# A nanobody against Buchnera CyaY

The target was the iron-sulfur cluster assembly protein CyaY from Buchnera: MKKKLNTKKENNNFYILVNDLFLKIEDNLNLYENEIDIDYEIQDYVMTITFSNKTLIIINKQEPLQQIWLATMQNGYHFDYKNNQWICNRSNKNFWEIFENACSIQSNKDLIFCKK

The starting nanobody, numbered sequentially along its chain: QVQLVESGGGSVQAGGSLRLSCAASGRTFSSFNMAWFRQAPGKERENVAVILWNGGTTYYAESVKGRFTISRDNAKNTVYLQMNSLKPEDTAVYYCAAQTERLIGIRDPEFYQYWGQGTQVTVSS

Folding the sequences together gives this model.
Amino acid sequence: MKKKLNTKKENNNFYILVNDLFLKIEDNLNLYENEIDIDYEIQDYVMTITFSNKTLIIINKQEPLQQIWLATMQNGYHFDYKNNQWICNRSNKNFWEIFENACSIQSNKDLIFCKK
Amino acid sequence: QVQLVESGGGSVQAGGSLRLSCAASGRTFSSFNMAWFRQAPGKERENVAVILWNGGTTYYAESVKGRFTISRDNAKNTVYLQMNSLKPEDTAVYYCAAQTERLIGIRDPEFYQYWGQGTQVTVSS
């Protein structure tokens, strides 16, 4: 029975995708370090971004669901990986569309991120 | 523990006004972000307005901007929603809600820990 091997392989792929997403988020935030006053930390696959107005964005993985969860100042979102993108399961919007908008609102700057 | 009790609902003609009140019991009212949500029959509960614990920052749903005003009186442990220029589309049960987590999910019902039982607002044309 190959079920255990497939599940472990899928979990490894999920961790690779999550790590790739977190690296891209860090790269985009670092590009704006001289324009916006933000602080972020990553601990145990939870990224917490703090803006100068004290608002937060929290991003974490939900391994049993194979999802990324994003909490912004305004709302929470759940993303599935499909078609080489993280897609919100309620709105079908891409992660970067939602994340850019939240960061722009919370920083009071019009931010555009360089996605891969 | 916090208990929230809404009042001021009722029936009104389109174009009219109502003022909702939400009395909070318990300590630490001044540290809560407060919000009004509404739920029309067959629809999901939606955020109407938010007022942060500091009393100076407010947020409104687009559909109510310019017509509704949220305010708070920390001395009376009370939150208000002044509703002007009411439309039939504003008909709903209005809920007062409070959250202790600061500045995250402020429009999202899943991020609110305390809820009132709701007050009915009916706007007839």

All structures and binding effects described here were computed, not measured.

## Trial 1: I104→G

The binder's I104, in CDR3, packed against the target's I58 and A71. Checked in silico, I104→G looked like a severe downgrade. No reliable pose emerged, probably because glycine removed a hydrophobic anchor and loosened the loop.

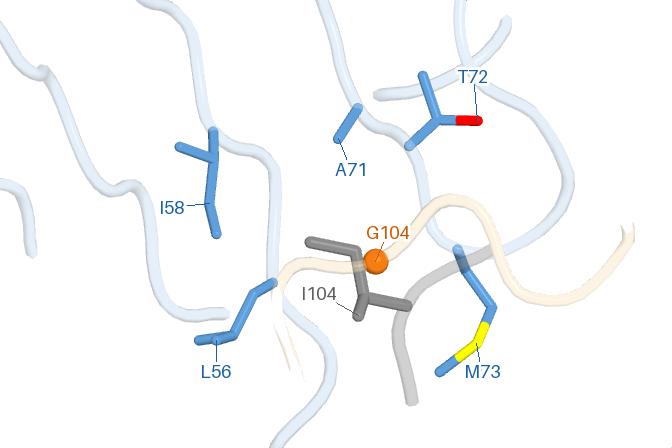
I104→G near target L56, I58 and A71, with the old side chain gray, the new one orange and target residues blue. Each close-up shows one of several predicted models, with close polar atoms joined by dashes; the discussion ignores those that don't recur across predictions.

## Trial 2: G105→H

The binder's G105 made backbone-to-backbone hydrogen bonds with the target's T72 and M73. In the calculations, G105→H appeared to compromise binding badly. The variant could not be placed with confidence. Main chains this close may leave no room for a ring.

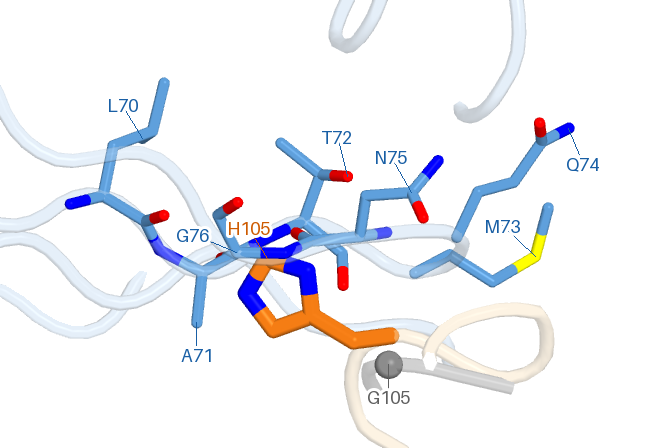
G105→H laid onto the earlier pose, near target T72 and M73.

## Trial 3: L103→I

L103 of CDR3 lay against the target's K54 and T55 and shared a backbone hydrogen bond with its L56. Prediction placed L103→I above the starting design, making it the running best. Isoleucine kept those contacts and added target M73, while the binder's R102 and I104 both gained packing on L56. Branching at the β-carbon suits an extended backbone and may have seated this stretch more snugly.

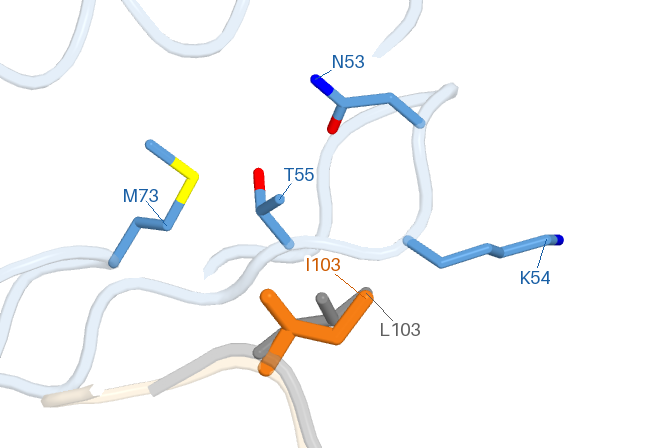
L103→I beside target K54, T55 and M73.

## Trial 4: R107→N

The binder's R107 packed against the target's Q74 and hydrogen-bonded to it, both backbone to backbone and through a second bond. Modelled, R107→N looked like a wash, and arginine stayed. Asparagine retained the packing and the backbone bond, suggesting that the lost second bond contributed little.

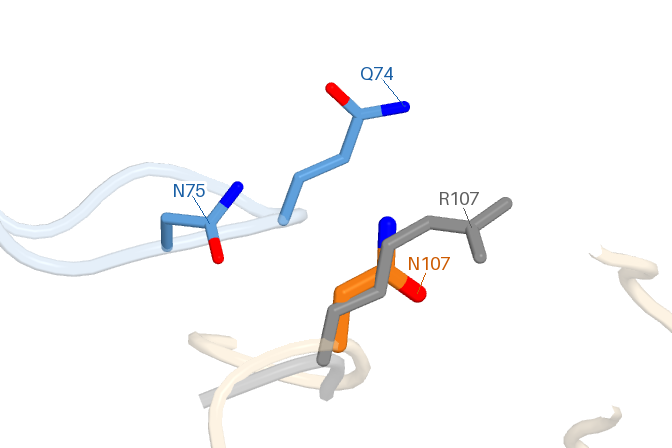
R107→N beside target Q74 and N75.

## Trial 5: I103→V

The binder's I103 touched target K54, T55 and M73 and bonded to the backbone of L56. By computation, I103→V appeared to weaken binding. Valine kept the backbone bond but packed only on T55. It is also β-branched but one carbon shorter, so reach evidently mattered as well as branching.

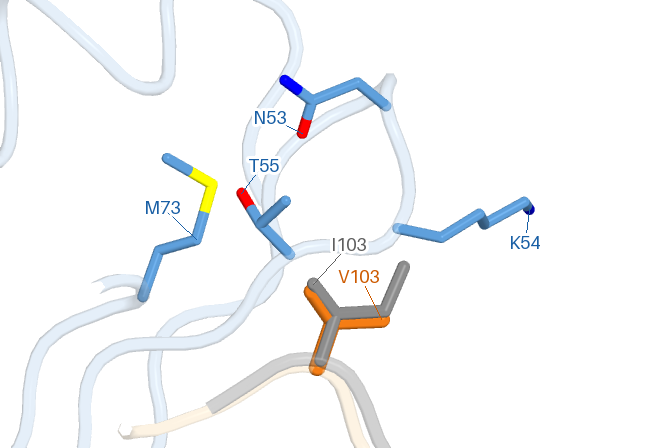
I103→V beside target K54, T55 and M73.

## Trial 6: R102→P

R102 of CDR3 rested against the target's L56. The prediction for R102→P fell far below the running best. Proline still touched L56, but the binder's D108 lost its packing on target N75. The rigid ring may have distorted the loop beyond the edited position.

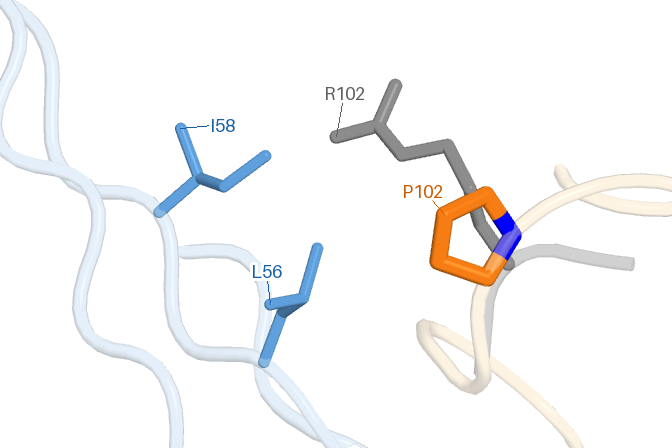
R102→P near target L56 and I58.

## Trial 7: G105→V

The binder's G105 paired its backbone with target T72 and M73. Tested in silico, G105→V looked like a major step down. Like histidine, valine yielded no dependable pose. The site probably required glycine's small size or its unusual range of backbone angles.

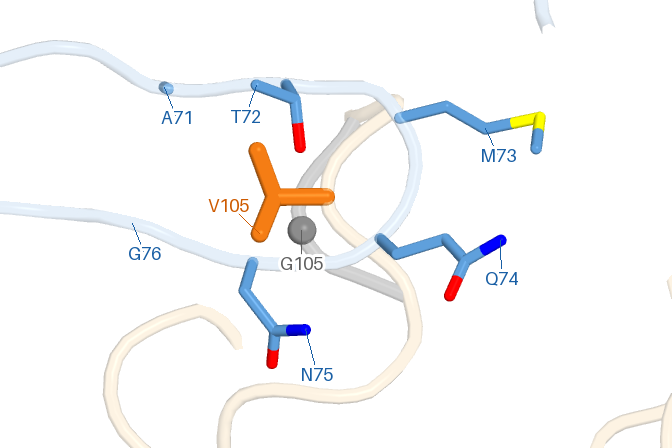
G105→V laid onto the earlier pose, near target T72 and M73.

## Trial 8: D108→H

D108 of CDR3 paired backbones with the target's Q74, packed on N75 and hydrogen-bonded to the main chain of G76. According to the model, D108→H appeared to damage binding severely. No convincing complex formed. A compact carboxylate is well suited to accepting a bond from a backbone amide, an arrangement that the bulkier imidazole probably could not reproduce.

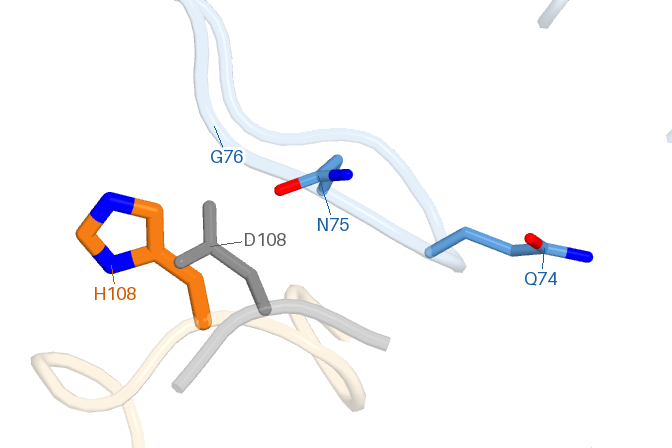
D108→H near target Q74, N75 and G76.

## Trial 9: R102→N

The binder's R102 packed on target L56. Predicted binding put R102→N below the running best. Asparagine also touched L56, so the contacts did not explain the decline. Arginine's length or charge may have contributed.

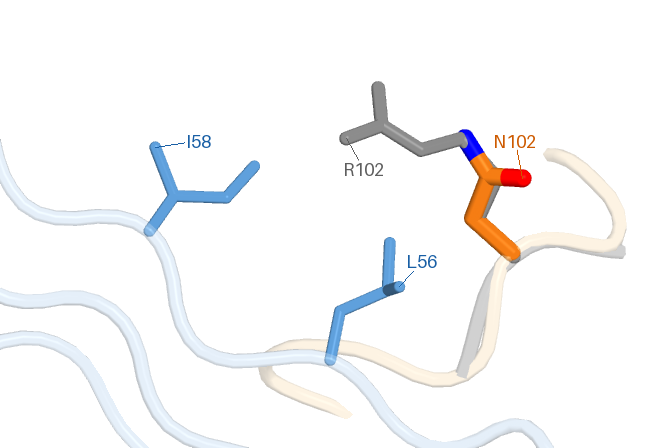
R102→N near target L56 and I58.

## Trial 10: I104→N

The binder's I104 covered the target's L56, I58 and A71. Examined computationally, I104→N looked like a steep downgrade, and its pose was left unresolved. Asparagine is not much smaller than isoleucine, but burying its polar amide against three nonpolar strand residues would probably cost hydrogen bonds to water without replacing them.

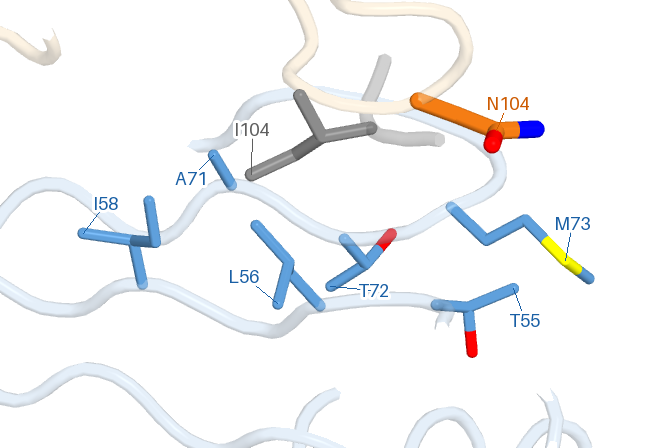
I104→N near target L56, I58 and A71.

## Trial 11: F111→L

F111 of CDR3 lay on the target's A71 and G76. In the calculations, F111→L appeared to undermine binding heavily. Leucine only grazed A71. Such small target residues offer a shallow surface, which a broad aromatic ring probably covered better than a shorter, branched chain.

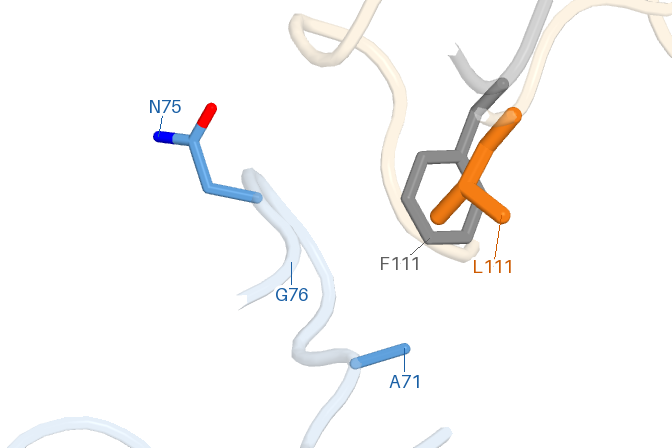
F111→L near target A71, N75 and G76.

## Trial 12: W53→Y

The binder's W53, in CDR2, had no lasting contact with the target. Prediction placed W53→Y above the running best, and it was carried forward alongside I103. Tyrosine made no persistent contact either, and the binder's D108 lost its backbone pairing with target Q74. The contacts did not account for the gain, which may have arisen within the nanobody itself.

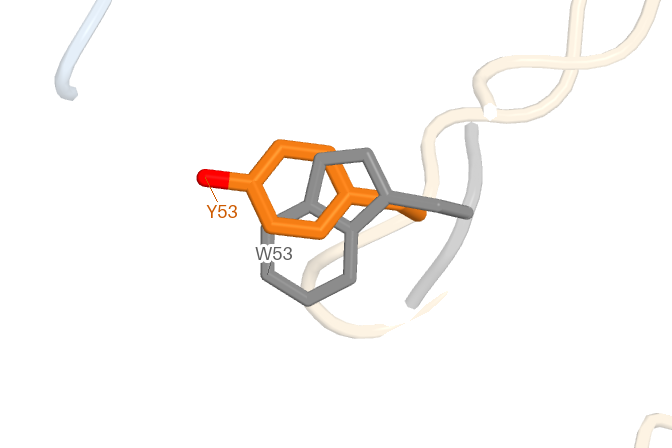
W53→Y, with no target residue close enough to be drawn.

## Trial 13: I104→S

The binder's I104 still packed on target L56, I58 and A71. Checked in silico, I104→S looked like a large downgrade. Serine merely brushed those residues and the target's T72 and M73. Together with glycine and asparagine, it suggested that this patch needed a substantial nonpolar side chain.

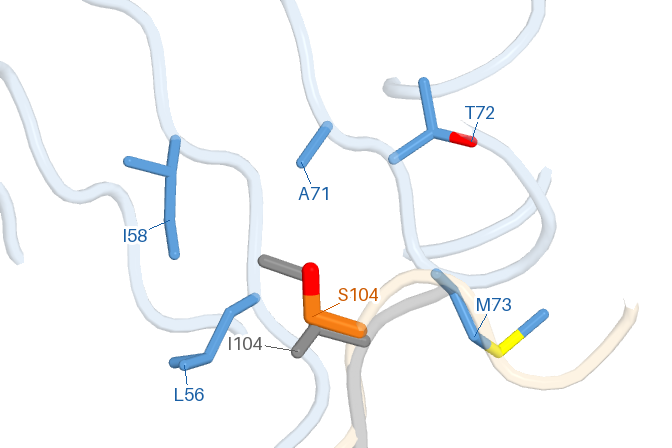
I104→S near target L56, I58, A71, T72 and M73.

## Trial 14: R107→N

In the design carrying Y53, the binder's R107 retained its packing and both hydrogen bonds with target Q74. By computation, R107→N again appeared neutral and was not adopted. The packing and backbone bond survived as before, implying that the main chain mattered more here than the positive charge.

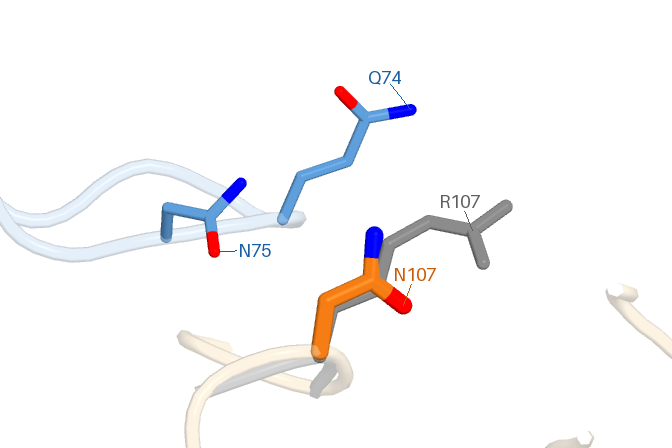
R107→N beside target Q74 and N75.

## Trial 15: I103→Y

The binder's I103 packed on target K54, T55 and M73, with a backbone bond to L56. The prediction for I103→Y came in below the running best. Tyrosine kept all but the M73 contact. The binder's D108 regained its backbone bond to target Q74, but R102 and I104 both lost their packing on L56. The ring apparently gave up the fit that isoleucine had introduced.

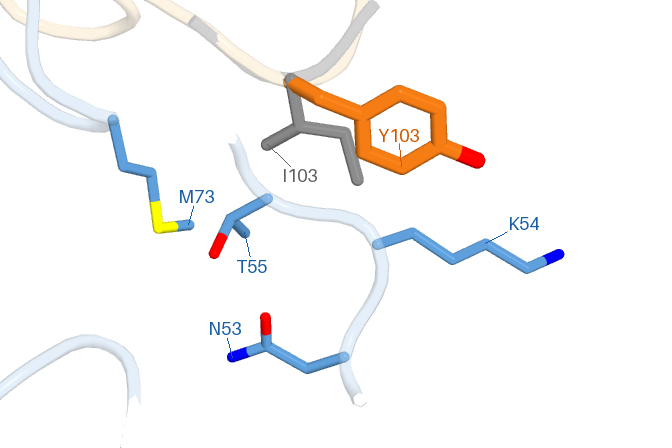
I103→Y beside target K54, T55 and M73.

## Trial 16: D108→P

The binder's D108 now held the target through a hydrogen bond to the backbone of G76. Modelled, D108→P looked like a sharp step down, with no trustworthy pose. Proline offers no side-chain acceptor and restricts the backbone, and either could have disrupted this part of the loop.

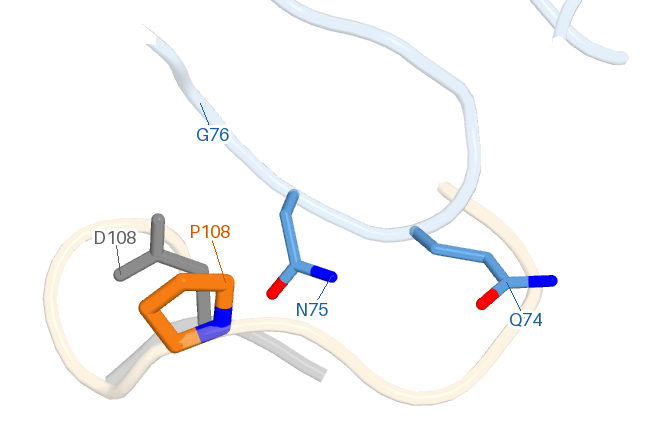
D108→P laid onto the earlier pose, near target Q74, N75 and G76.

## Trial 17: R102→N

With Y53 in place, the binder's R102 still leaned on target L56. According to the model, R102→N again appeared to weaken binding. Asparagine kept that contact, but the binder's I103 lost its packing on target K54. Arginine may have helped position the loop, although the earlier asparagine trial showed no such loss.

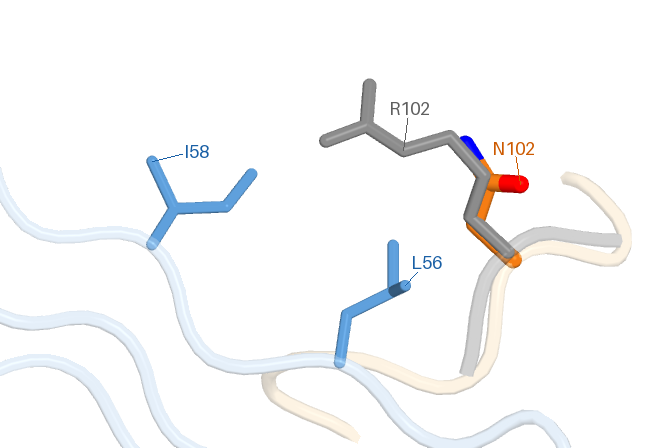
R102→N near target L56 and I58.

## The resulting design

The best design overall combined L103→I and W53→Y. It was predicted to bind far better than the start, with moderate confidence in the modelled interface.

Its sequence: QVQLVESGGGSVQAGGSLRLSCAASGRTFSSFNMAWFRQAPGKERENVAVILYNGGTTYYAESVKGRFTISRDNAKNTVYLQMNSLKPEDTAVYYCAAQTERIIGIRDPEFYQYWGQGTQVTVSS

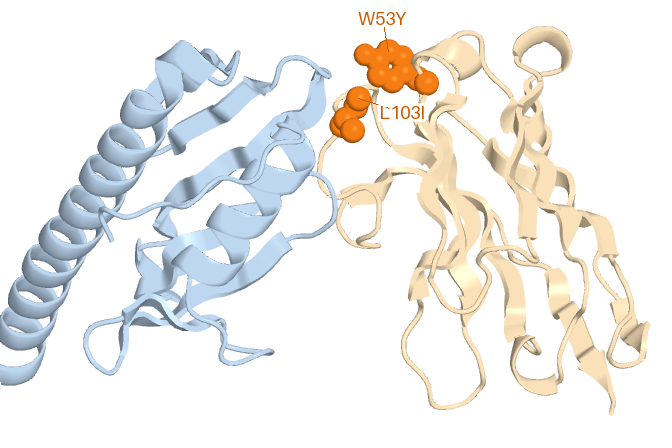
The final complex, with the target pale blue, the binder pale orange and the side chains that differ from the start as orange spheres.

## What CyaY wants from a binder

The predictions favored a CDR3 whose main chain, at 103 and 105 through 107, hydrogen-bonded to the target's L56 and its T72–Q74 loop. Among the side chains tried, they favored isoleucine at binder position 103 to reach target K54, T55 and M73, and isoleucine at 104 to cover L56, I58 and A71. They also favored glycine at 105, aspartate at 108 for the backbone of target G76, and phenylalanine at 111 over A71 and G76.

Elsewhere in the binder, arginine was preferred at 102 and tyrosine at 53, for less certain reasons, while 107 accepted arginine or asparagine. The binder's Y59 and I106 packed on target M73 but were never varied.

The predictions argued most strongly against small or polar residues at 104, added bulk at 105, proline at 102 or 108, histidine at 108 and leucine at 111. Valine or tyrosine at 103 and asparagine at 102 carried smaller but clear predicted costs.